# Editing a minibinder against FlgB

The target is the flagellar biosynthesis protein FlgB from Parvularcula.

Target sequence: MIGSNNGILDLAKAMAEHAAFRQATVTENLAQANTPGYRAKEVAEFSEIFDGGDVLTTRVDQDAAIKPNGNSVSLEAQIVELAEARGQHDMALGLWERVLSMYTEALGRR

Starting binder sequence: MSREKVVREWLRIFALAFKRYVGKGDYENAVEFIVGFHAVLKEQGHEREFLEELSKLLRSLSGEERKEIEESLEEYLERISR

All the structures and changes in binding here come from prediction, not measurement.

## The helical face and its rim

Step 1 edits the starting binder, our first parent, with R20K, D26N, F37Q and V40R. Predicted affinity is far lower, and the complex cannot be modelled reliably. In the parent's helix 2, F37 rests against target L11 and L95, and V40 against target M91 and L95. Polar replacements probably suit this greasy patch poorly.

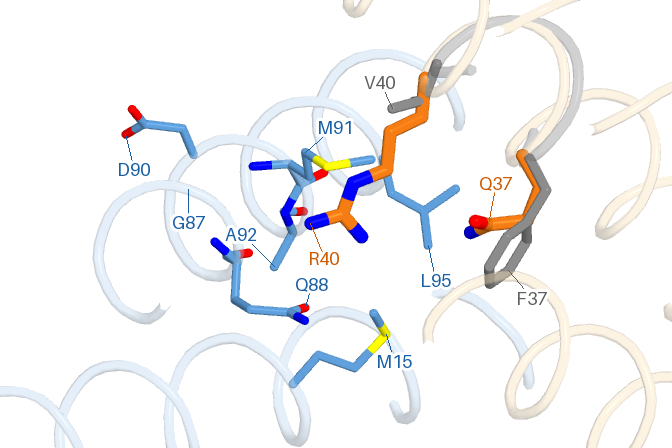
V40R and F37Q overlaid on the parent's pose near target M15, M91 and L95, with old side chains gray, new ones orange and target residues blue. In every panel, a dashed line is a polar contact in that particular model; the discussion ignores those that don't recur across predictions.

Step 2 tries W10L, R12S, Y21D and R79D, for a predicted loss. In helix 1, W10 spans target M15, M91, A92 and L95, whereas leucine keeps only M91 and may leave the site underfilled. S12 also hardly reaches target S47, and binder R20 lets go of target F50.

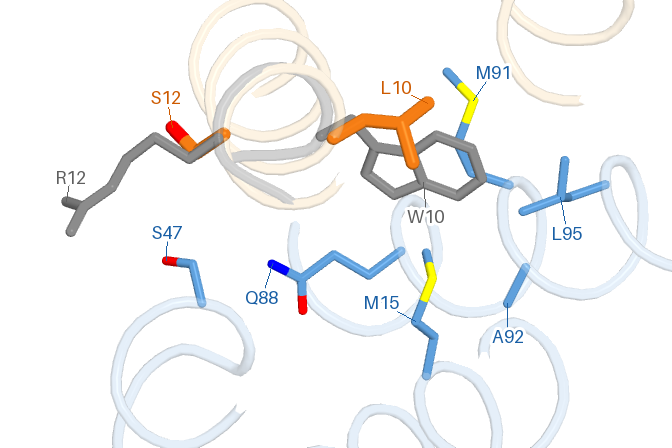
W10L and R12S near target M15, S47, M91 and L95.

With R20I, N29Y and I80E in step 3, predicted affinity is again lower. I20 still touches target F50 but cannot make arginine's hydrogen bond to its backbone, and Y29 loses the bond to target S4. In helix 4, E80 trades contact with target A106 and R109 for a possibly repulsive place beside target E105.

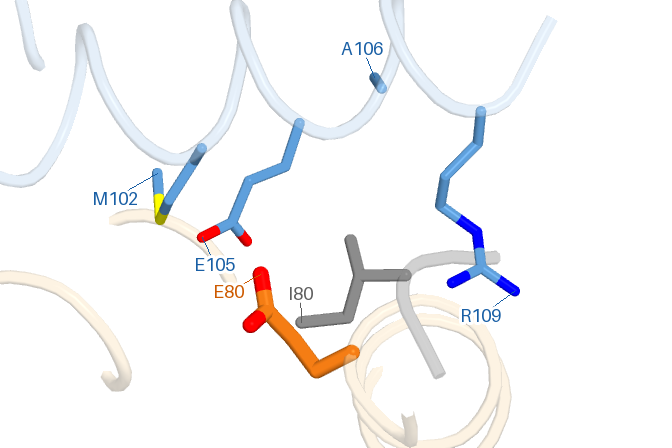
I80E near target E105, A106 and R109.

Step 4 brings I13V, N29E and I80L, and predicted affinity is higher. The smaller V13 keeps isoleucine's contacts with target L11, M15, F46 and S47. E29 hydrogen-bonds to the backbone of target I8 in place of S4, while L80 only grazes the target. The new bond may help, but no edit is tested alone. This becomes the parent.

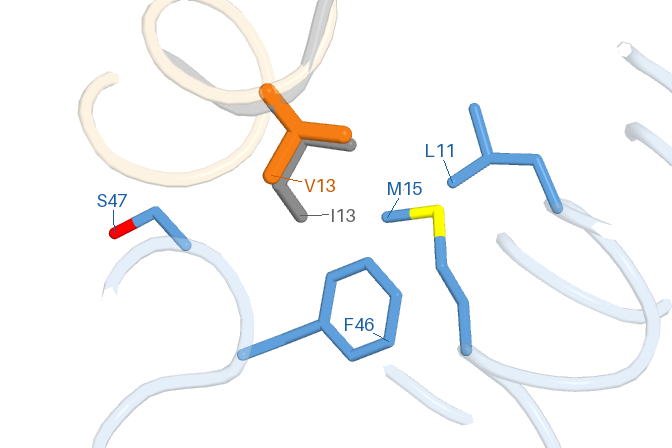
I13V among target L11, M15, F46 and S47.

Step 5, with V6T, A39N, Y76M and R82E, gives a predicted loss. Binder position 6 moves from target E84 and Q88 to M91, where threonine's hydroxyl may be a poor match. N39 stays against target R98, and the other edited residues were already marginal to the interface.

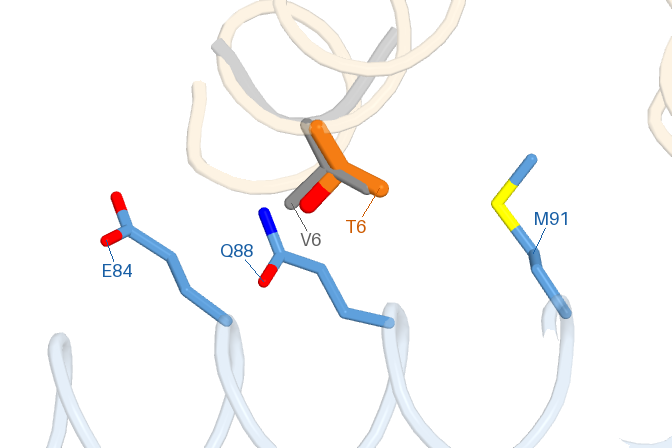
V6T near target E84, Q88 and M91.

In step 6 we make R12Q, E32D and F33H, and predicted affinity falls. Q12 still meets target S47, but the shorter D32 loses its hydrogen bond to target Y103. H33 keeps target I8 while giving up G7 and L11. Helix 2 seems to lose both reach and nonpolar surface.

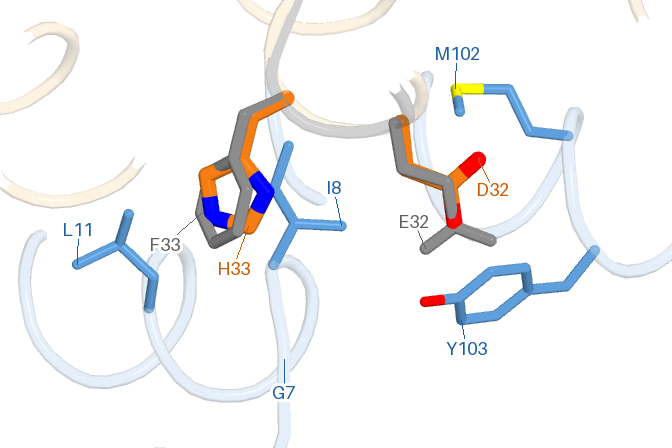
E32D and F33H near target G7, I8, L11, M102 and Y103.

## Around target L11 and F50

Step 7 combines V6T, L16S and F37S. The predicted loss is large, with no dependable binding arrangement. In the parent, L16 lies against target F50 and D51, and F37 against target L11 and L95. Small, polar serines would probably leave both patches uncovered.

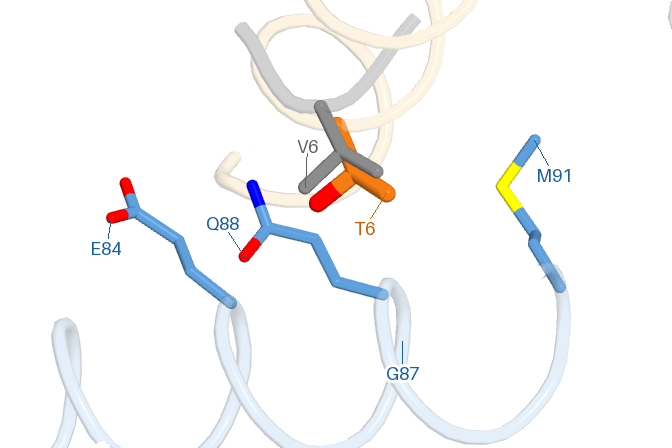
V6T near target E84, Q88 and M91.

Step 8 makes R20H, E32Q, F37L and L80V, and predicted affinity drops sharply. Q32 preserves the bond to target Y103, and V80 remains peripheral. H20, however, loses target F50, and L37 leaves target L11 and only brushes L95. Those two edits are the likelier causes.

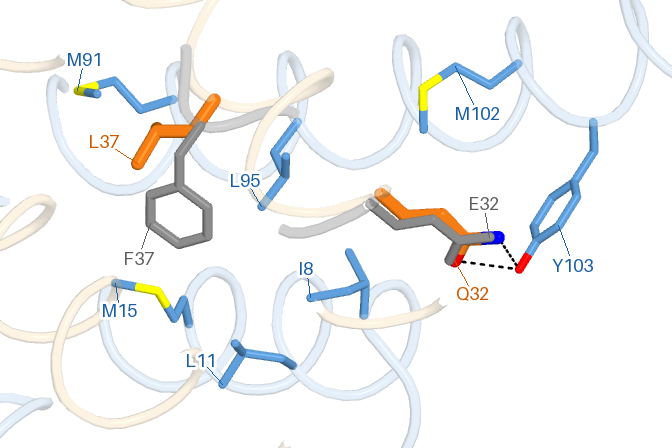
E32Q and F37L near target L11, L95, M102 and Y103.

After L16Q, F33L and L80F in step 9, predicted affinity is essentially unchanged. Q16 keeps target F50 and D51 and adds a hydrogen bond to the backbone of target S47. F80 settles against target E105, A106 and R109, but L33 loses target G7 and L11. These shifts may cancel, and we keep the parent.

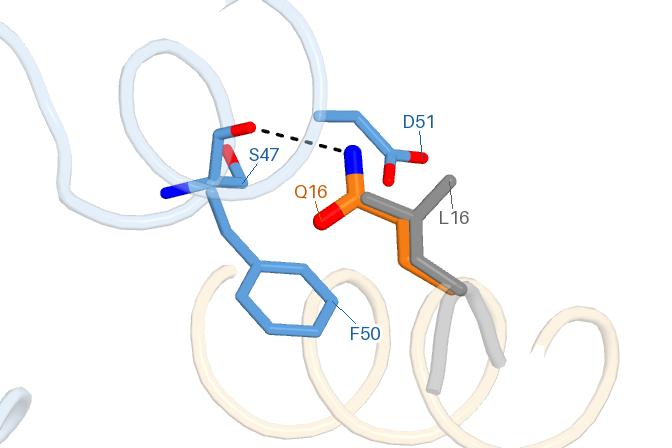
L16Q beside target S47, F50 and D51.

Step 10 joins F33L with L16F and R82Q, for a predicted loss. F16 covers target S47, F50 and D51 without a hydrogen bond, L33 again holds only target I8, and Q82 makes no lasting contact. Binder R20 even gains a salt bridge to target D51, so the contacts offer no clear explanation.

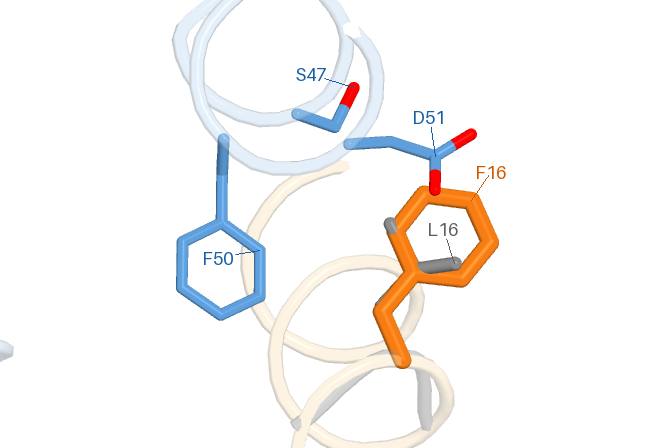
L16F beside target S47, F50 and D51.

Step 11 tries E9K, E29R and F33L, and predicted affinity is lower. K9 forms salt bridges with target E45 and E84, but it approaches target R22 and gives up glutamate's hydrogen bonds to target F46 and S47. R29 loses the bond to target I8. The lost bonds may be worth more than the new charge pairs.

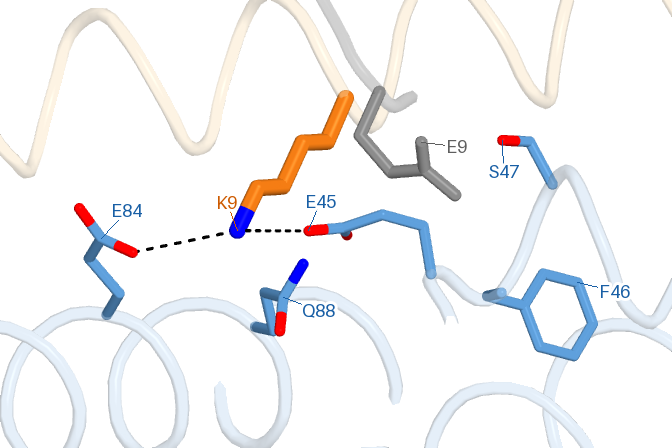
E9K near target E45, F46, S47 and E84.

## Around target M91 and L95

Step 12 introduces W10Y, V13I and F37K. Predicted affinity is much lower, and the binder's placement is too uncertain to read contacts. I13 merely restores the starting residue. A charge facing target L11 and L95 is a stronger suspect, though tyrosine's hydroxyl near target M15 and M91 could also be costly.

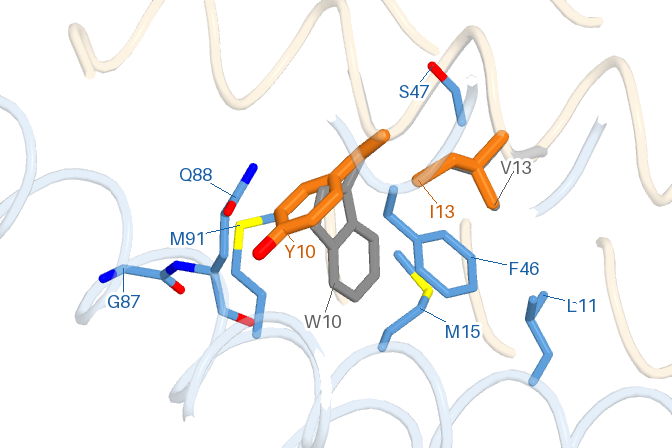
W10Y and V13I overlaid on the parent's pose near target L11, M15, F46 and M91.

Step 13 is W10F alone, and it gives a large predicted gain. Phenylalanine keeps target M15, M91 and L95 while releasing A92. Binder V6 now reaches target G87 and M91, as binder V40 and Q44 leave M91. A compact, wholly nonpolar ring may let helix 1 seat better. We carry this forward as the parent.

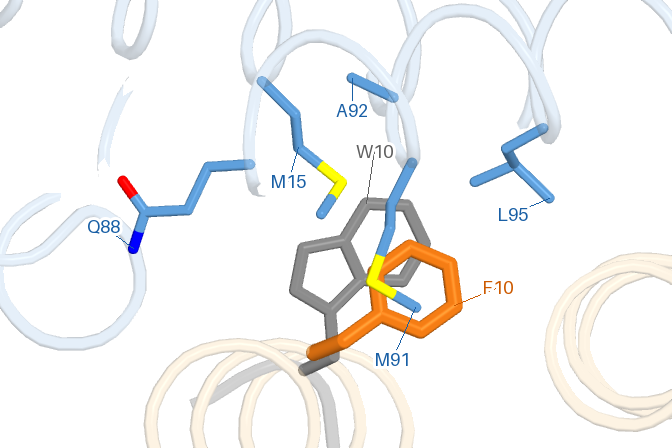
W10F among target M15, M91, A92 and L95.

Step 14 is F37L alone, a large predicted loss. Leucine abandons target L11 and scarcely meets L95, and binder F10 slips off L95 too. Being hydrophobic is apparently not enough here: the ring's size and shape seem to matter. That fits the steep predicted losses accompanying glutamine, serine and lysine at this position.

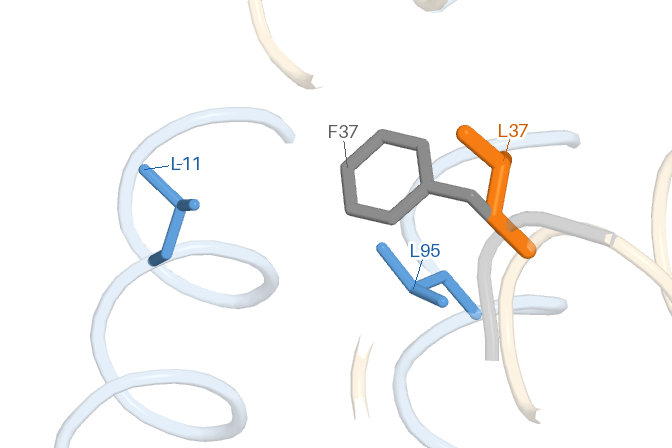
F37L beside target L11 and L95.

## The ends and edges of the interface

Step 15 makes S2V, R3Q, Y76L and R79K, and predicted affinity rises. The old residues only skim the target, and of the new ones only K79 touches it, lightly. Elsewhere, binder V40 regains target M91 as V6 leaves it, and binder L80 reaches target M102. The benefit may be indirect, and we cannot assign it to one edit. This is the new parent.

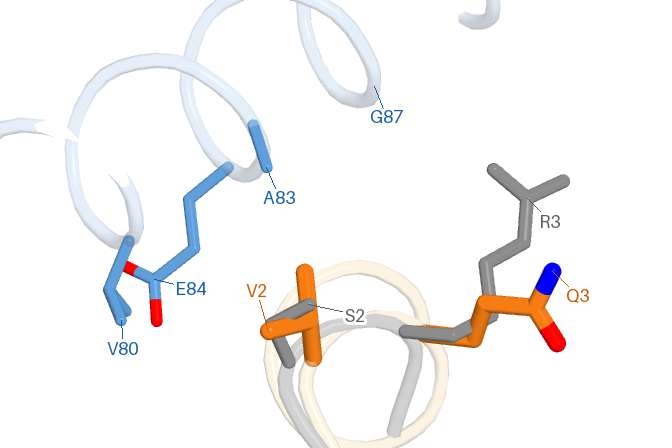
S2V and R3Q near target V80, E84 and G87.

Step 16 tries E9L, R20D, V40W and K79H, with a predicted loss. W40 adds target R98 and a hydrogen bond to the backbone of target M91, and H79 bonds to target R110. But L9 forfeits the bonds to target F46 and S47, D20 loses target F50, and binder K5 loses its salt bridge to target E45. These losses along helix 1 plausibly outweigh the additions.

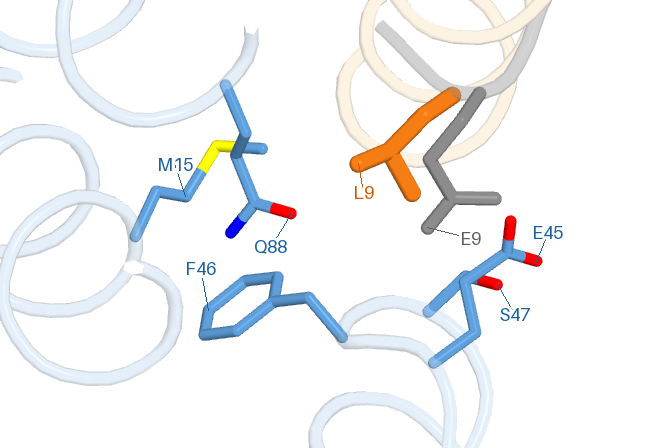
E9L near target M15, E45, F46 and S47.

## The whole interface

The best design comes from step 15 and carries S2V, R3Q, W10F, I13V, N29E, Y76L, R79K and I80L. Its interface is modelled with confidence, and its predicted affinity is far above that of the start.

Final binder sequence: MVQEKVVREFLRVFALAFKRYVGKGDYEEAVEFIVGFHAVLKEQGHEREFLEELSKLLRSLSGEERKEIEESLEELLEKLSR

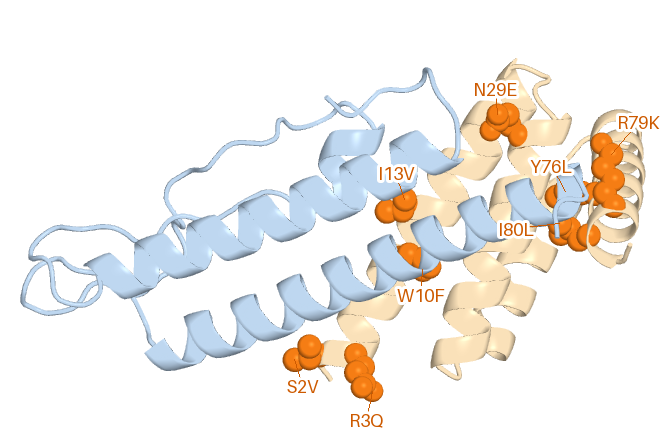
The final complex, with the target pale blue, the binder pale orange and side chains that differ from the start as orange spheres.

So what does FlgB want? The predictions favor a nonpolar center over target L11, M15, M91 and L95. The firmest evidence, from single edits, is for phenylalanine at binder positions 10 and 37, with compact valines at 13 and 40 alongside.

Around that center, the evidence comes from combined edits and is less certain. The predictions favor keeping E9 for its hydrogen bonds to target F46 and S47, R20 for its hold on target F50, and a side chain at 32 long enough to bond to target Y103. Binder K5, never edited, pairs with target E45 and E84, while positions 16, 33 and 80 appear to allow some variation.

They argue against shrinking F37, putting charge into the nonpolar center, or trading the hydrogen bonds of helix 1 for new contacts elsewhere.